Mutating an antibody against an AsnC family regulator

The target is an AsnC family transcriptional regulator from Rhizobiaceae, possibly just one domain of it.

Target sequence: MKPIFVQLRCTPGKTYEVADALYKTELVSELYSTSGDWDLLAKVYLPEGEEIGRFVNEKIACIPGIERSLTTMTFTAF

Starting antibody Fv: VH: QVHLQQSGAELMKPGASVKISCKATGYTLERKFTEWVKQRPGHGLEWLGEIFSFRGKIHYNEKFKGKATFTTDTSSNTAYMQLSSLTSEDSAVYYCSRFGQGSAMAYWGQGTSVTVSS VL: DIVMTQATPSIPVTPGESVSISCRSNKSVASKNGVNFLYWFLQRPGQSPRLLIFRATERASGVPDRFSGSGSGTAFTLRISRVEAADVGIYFCLQDYELPYTFGAGTKLELK

The site spans two stretches of helix and loop on the target. One presents Asp20, Tyr23, Lys24 and Glu26, mostly to the heavy chain. The other, including Asn57, Cys62 and Pro64, faces the light chain. Numbering is sequential along each chain, and antibody residues are labelled heavy or light.

All structures and effects here are predictions from a model, with no experimental test behind them. Each mutant is built from the best design so far, the template, and compared with it.

1. Light p.Val35Ala trims a CDR-L1 side chain that rests against target Cys62. It is predicted to be tolerated, and the template stays. Alanine still reaches Cys62, suggesting that valine's extra methyl groups add little.

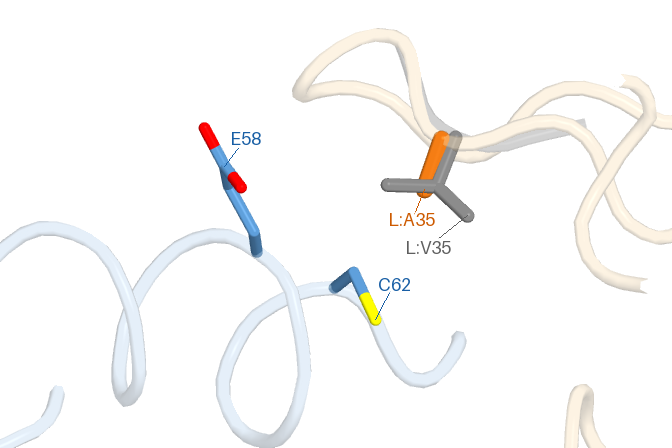
Light p.Val35Ala beside target Glu58 and Cys62, with the old side chain in gray, the new in orange and target residues in blue. Throughout, dashed lines are the polar contacts of just the one model drawn; the description keeps to bonds found in a majority of the models.

2. Heavy p.Arg98Phe replaces a CDR-H3 arginine that forms a salt bridge with target Glu26. Predicted binding is about the same, so the mutation is set aside. Phenylalanine makes no lasting target contact, but heavy Tyr27 gains a hydrogen bond to Glu26, which may compensate.

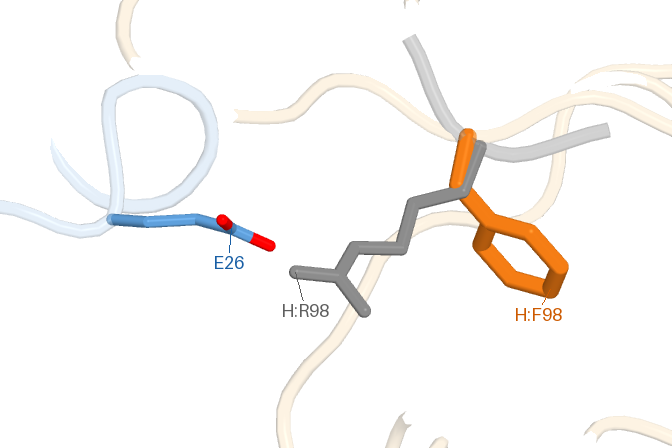
Heavy p.Arg98Phe with target Glu26.

3. Heavy p.Phe33Ser removes a CDR-H1 ring lying against target Asp20 and Lys24. By the model, this mutant is about as likely to bind as the template, which stays. Serine still touches Lys24, and heavy Phe52 now contacts both target residues, perhaps covering for the missing ring.

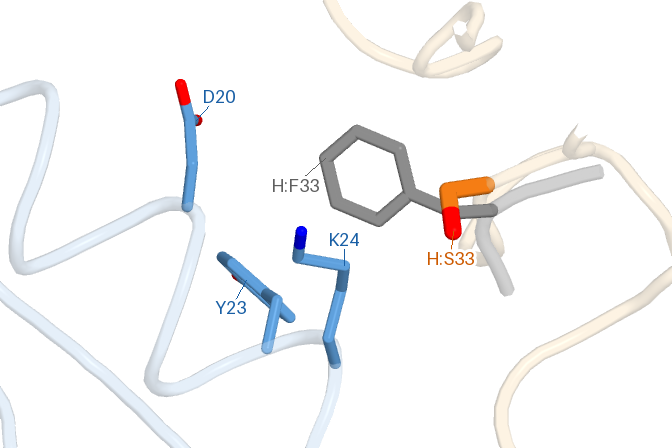
Heavy p.Phe33Ser with target Asp20, Tyr23 and Lys24.

4. Light p.Phe37Tyr adds a hydroxyl to a CDR-L1 ring packed against target Cys62 and Pro64. This is expected to hurt, and it is dropped. The model cannot place the mutant reliably, but a polar group may sit poorly against this largely nonpolar patch.

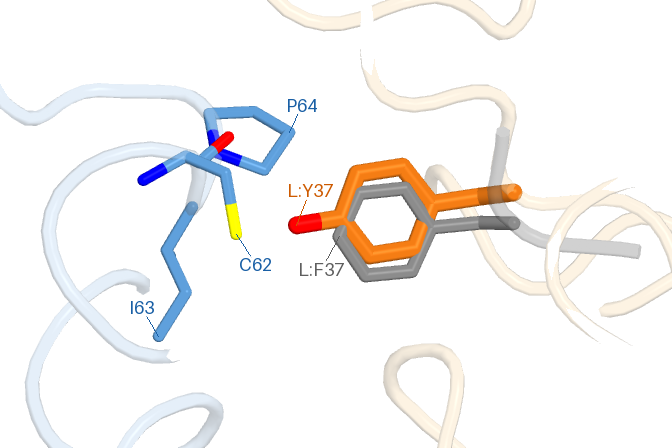
Light p.Phe37Tyr with target Cys62, Ile63 and Pro64.

5. Heavy p.Phe33Leu puts a branched side chain in place of the ring over target Asp20 and Lys24. It is predicted to be severely damaging and is discarded. No dependable binding arrangement emerges. Since serine is tolerated, losing the ring cannot be the whole explanation, and the contacts leave the result unexplained.

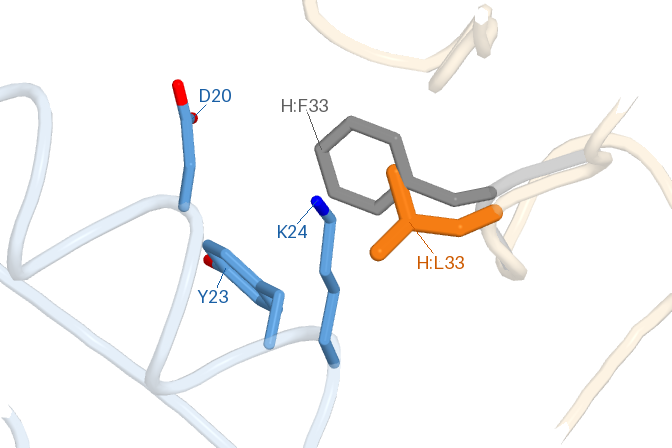
Heavy p.Phe33Leu, laid onto the template's pose, with target Asp20, Tyr23 and Lys24.

6. Light p.Ser31Gln lengthens a CDR-L1 residue that touches target Cys62 and hydrogen-bonds to its backbone. The mutant is expected to be a weaker binder, so serine stays. Its placement is uncertain, though glutamine may be too long to make the same close bond.

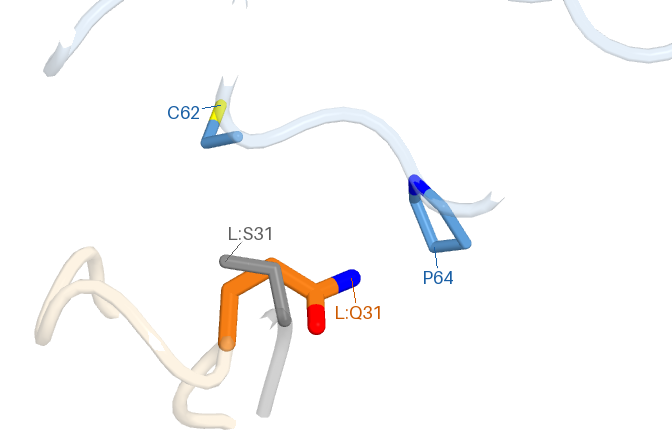
Light p.Ser31Gln with target Cys62 and Pro64.

7. Heavy p.Lys32Asp reverses the charge of a CDR-H1 residue lying against target Glu26. The model finds this mutant far less likely to bind, and it is rejected. There is no trustworthy structure to inspect, but repulsion between two neighbouring carboxylates is a plausible cause.

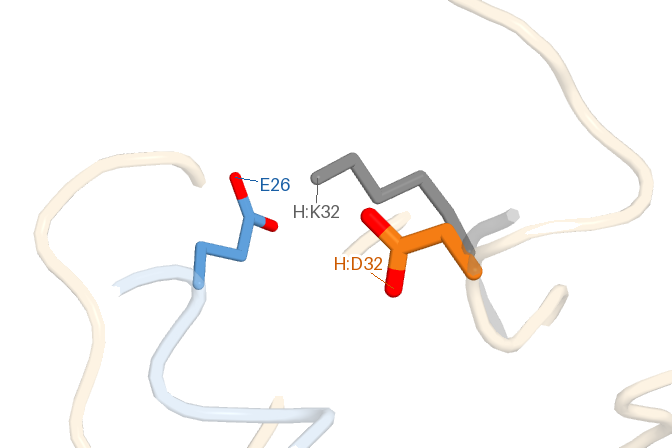
Heavy p.Lys32Asp, laid onto the template's pose, with target Glu26.

8. Light p.Tyr101His swaps the CDR-L3 ring that hydrogen-bonds to target Lys24. The predicted effect is neutral, leaving the template as it is. Histidine keeps the bond, so a smaller polar ring apparently serves here too. Heavy Gln101 also gains a backbone hydrogen bond with Lys24.

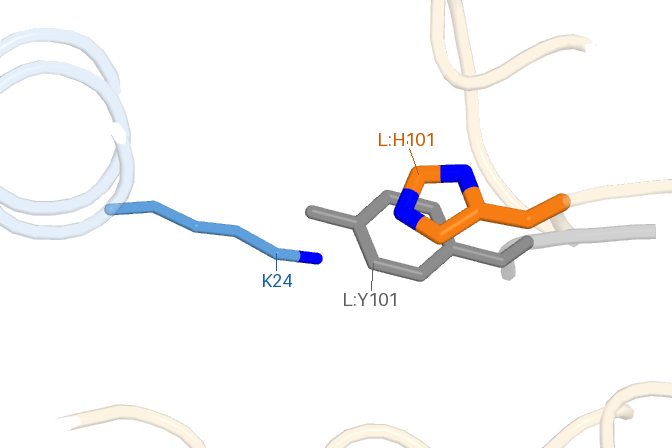
Light p.Tyr101His with target Lys24.

9. Light p.Tyr101Thr shortens that same partner of target Lys24. It is predicted to be tolerated but is not carried forward. Threonine has no consistent contact with the target, while light Asp96 forms a salt bridge with Lys24, possibly replacing the lost bond.

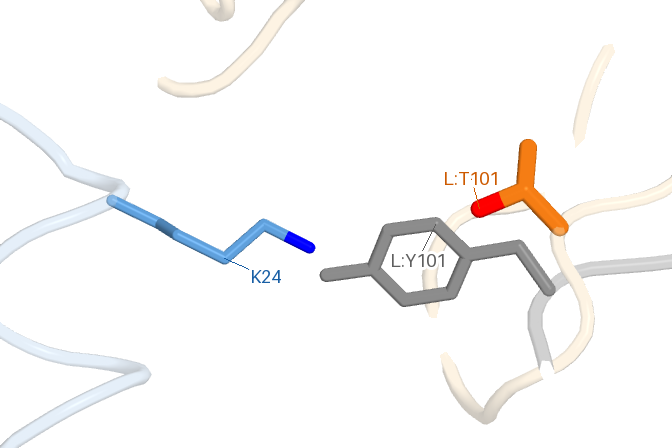
Light p.Tyr101Thr with target Lys24.

10. Heavy p.Lys32Arg changes the basic side chain resting against target Glu26. This is predicted to improve binding, and the mutant becomes the template. Arginine keeps the packing and adds a salt bridge, probably because its broad guanidinium group meets the carboxylate more readily. Together with the aspartate result, this suggests a preference for positive charge here.

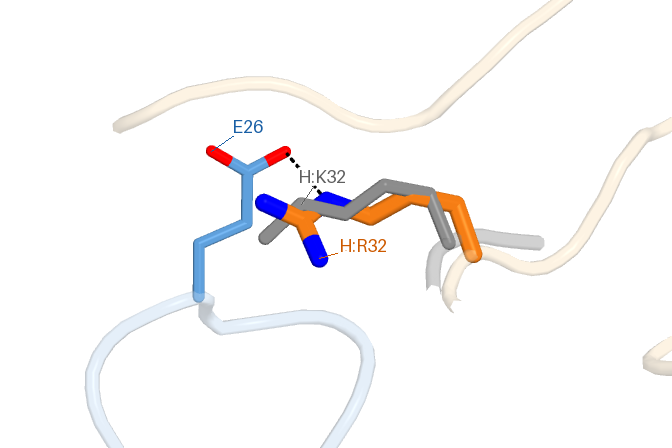
Heavy p.Lys32Arg with target Glu26.

11. Light p.Phe37Arg puts a charge where the ring meets target Cys62 and Pro64. It is predicted to impair binding sharply, so phenylalanine stays. The model settles on no clear arrangement. As with tyrosine, polarity on this patch is the likely problem, and burying a full charge would cost more than burying a hydroxyl.

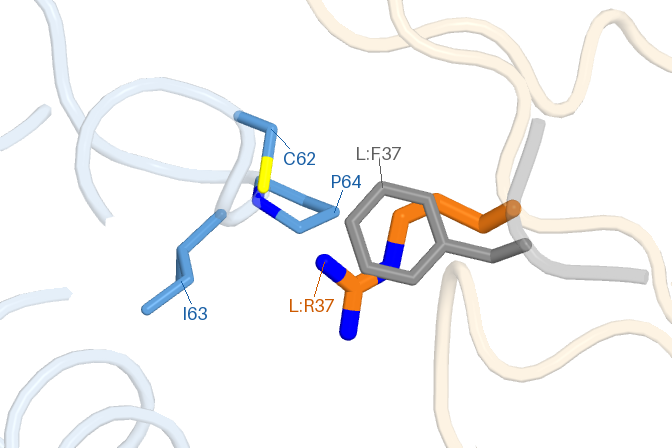
Light p.Phe37Arg with target Cys62, Ile63 and Pro64.

12. Heavy p.Glu35Ile removes an acidic CDR-H1 side chain that only grazes target Lys24. It is expected to make little difference and is not kept. Isoleucine stays essentially clear of the target, and light Lys32 loses its packing against target Glu67. The glutamate seems too peripheral to matter much.

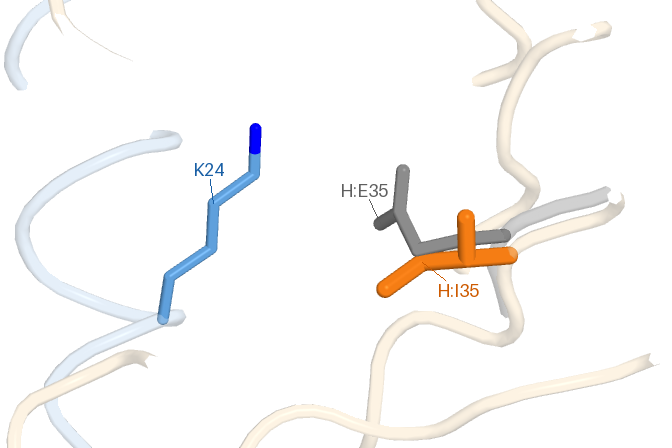
Heavy p.Glu35Ile with target Lys24.

13. Heavy p.Gln101His alters a CDR-H3 residue that, in the current template, just brushes target Glu26. The mutant is less likely to bind, by the model, and is dropped. Histidine packs against target Ala21 and light Arg55 meets target Lys59, but heavy Phe99 loses contact with Lys24. The ring may shift the loop at a cost that the new contacts do not repay.

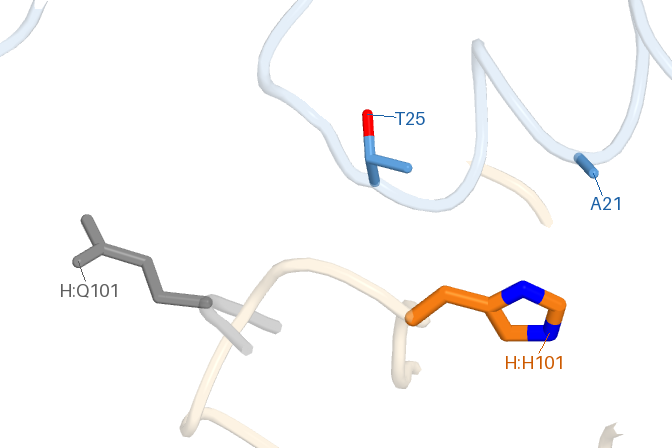
Heavy p.Gln101His with target Ala21 and Thr25, the earlier binder laid onto the new pose.

14. Heavy p.Lys57Arg replaces a CDR-H2 lysine that forms a salt bridge with target Asp20. This mutant is expected to be a much stronger binder and becomes the template, with heavy Arg32 retained. The new arginine preserves the bridge and also packs against target Tyr16. Its flat, charged tip suits both a carboxylate and an aromatic ring, which probably explains the gain.

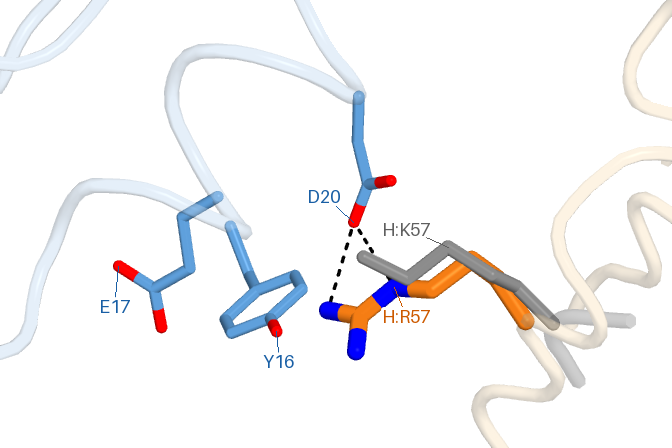
Heavy p.Lys57Arg with target Tyr16, Glu17 and Asp20.

15. Light p.Tyr101Met puts a flexible, nonpolar side chain in place of the hydrogen-bond partner of target Lys24. It is predicted to be damaging, so tyrosine stays. Methionine hardly reaches Lys24, although heavy Gln101 now packs against it. Unlike the histidine and threonine mutants, made on an earlier template, this one neither keeps the bond nor gains a polar substitute, which may account for the difference.

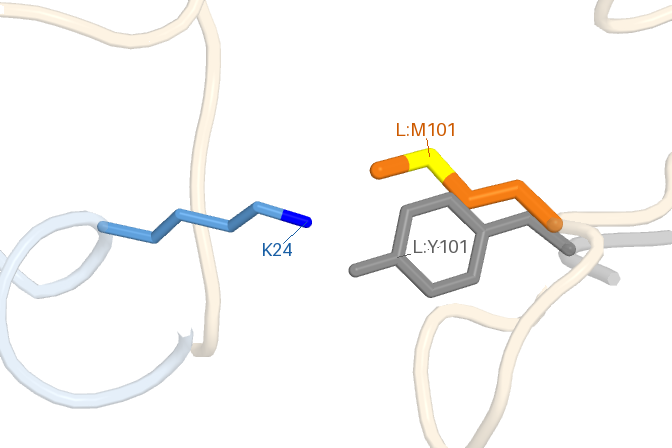
Light p.Tyr101Met with target Lys24.

16. Heavy p.Gly102Tyr adds a ring to a CDR-H3 residue whose backbone hydrogen-bonds with that of target Thr25. Binding is predicted to stay roughly level, and the template stands. Tyrosine packs against target Leu27 and Lys59, and heavy Gln101 also reaches Leu27. However, the Thr25 bond disappears, as does one from light Lys32 to the target Glu67 backbone, so gains and losses may cancel.

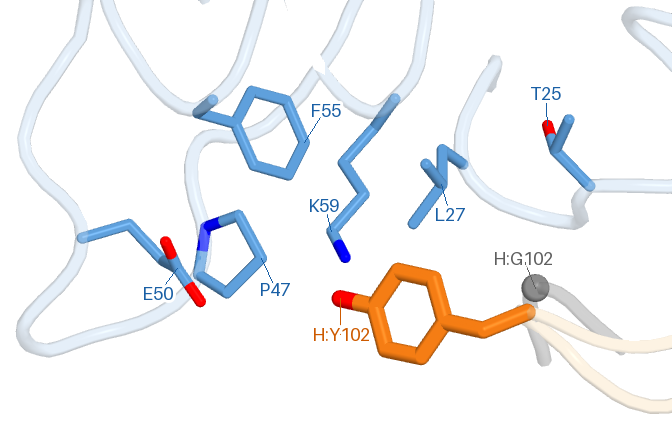
Heavy p.Gly102Tyr with target Thr25, Leu27, Pro47, Glu50, Phe55 and Lys59.

17. Heavy p.Arg57Ala cuts back the side chain that touches target Tyr16 and pairs with Asp20. This is expected to hurt, and arginine stays. Alanine makes no stable target contact. Heavy Arg55 takes over both interactions but gives up its hydrogen bond to target Tyr23, suggesting that one arginine cannot fully do the work of two.

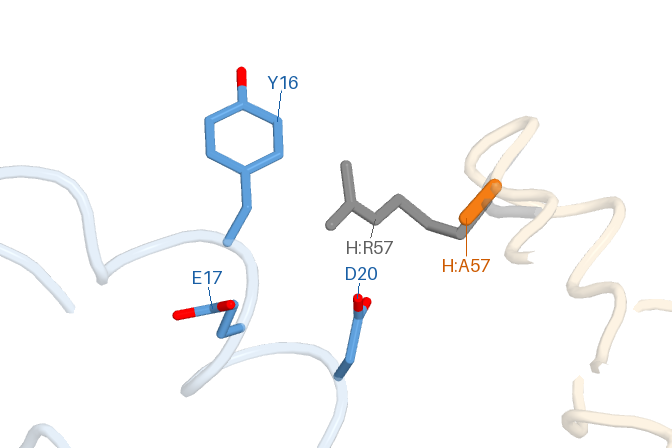
Heavy p.Arg57Ala with target Tyr16, Glu17 and Asp20.

The best design overall is mutant 14, carrying heavy p.Lys32Arg and p.Lys57Arg with an unchanged light chain. It is predicted to be far more likely to bind than the starting antibody, though confidence in its modelled interface is only moderate.

Final antibody Fv: VH: QVHLQQSGAELMKPGASVKISCKATGYTLERRFTEWVKQRPGHGLEWLGEIFSFRGRIHYNEKFKGKATFTTDTSSNTAYMQLSSLTSEDSAVYYCSRFGQGSAMAYWGQGTSVTVSS VL: DIVMTQATPSIPVTPGESVSISCRSNKSVASKNGVNFLYWFLQRPGQSPRLLIFRATERASGVPDRFSGSGSGTAFTLRISRVEAADVGIYFCLQDYELPYTFGAGTKLELK

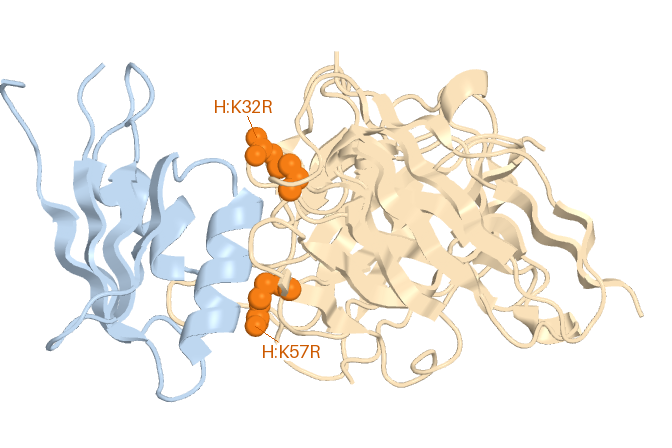
The final complex, with the target in pale blue, the antibody in pale orange and side chains that differ from the start as orange spheres.

For this target, the predictions favor arginine facing the acidic residues: heavy Arg32 against Glu26, and heavy Arg57 against Asp20 and its aromatic neighbour Tyr16. Target Lys24 appears to want polar partners, supplied by heavy Glu50 and light Tyr101, while heavy Phe52 and Arg55 cover target Tyr23. Around target Cys62 and Pro64, the model favors a nonpolar ring at light 37 and a short hydrogen-bonding side chain at light 31.

Heavy 35, 98 and 102 and light 35 each accept the one substitution tried, without predicted benefit. The predictions argue against negative charge at heavy 32, truncation at heavy 57, added polarity at light 37 and a longer side chain at light 31. They also disfavor leucine at heavy 33, histidine at heavy 101 and methionine at light 101.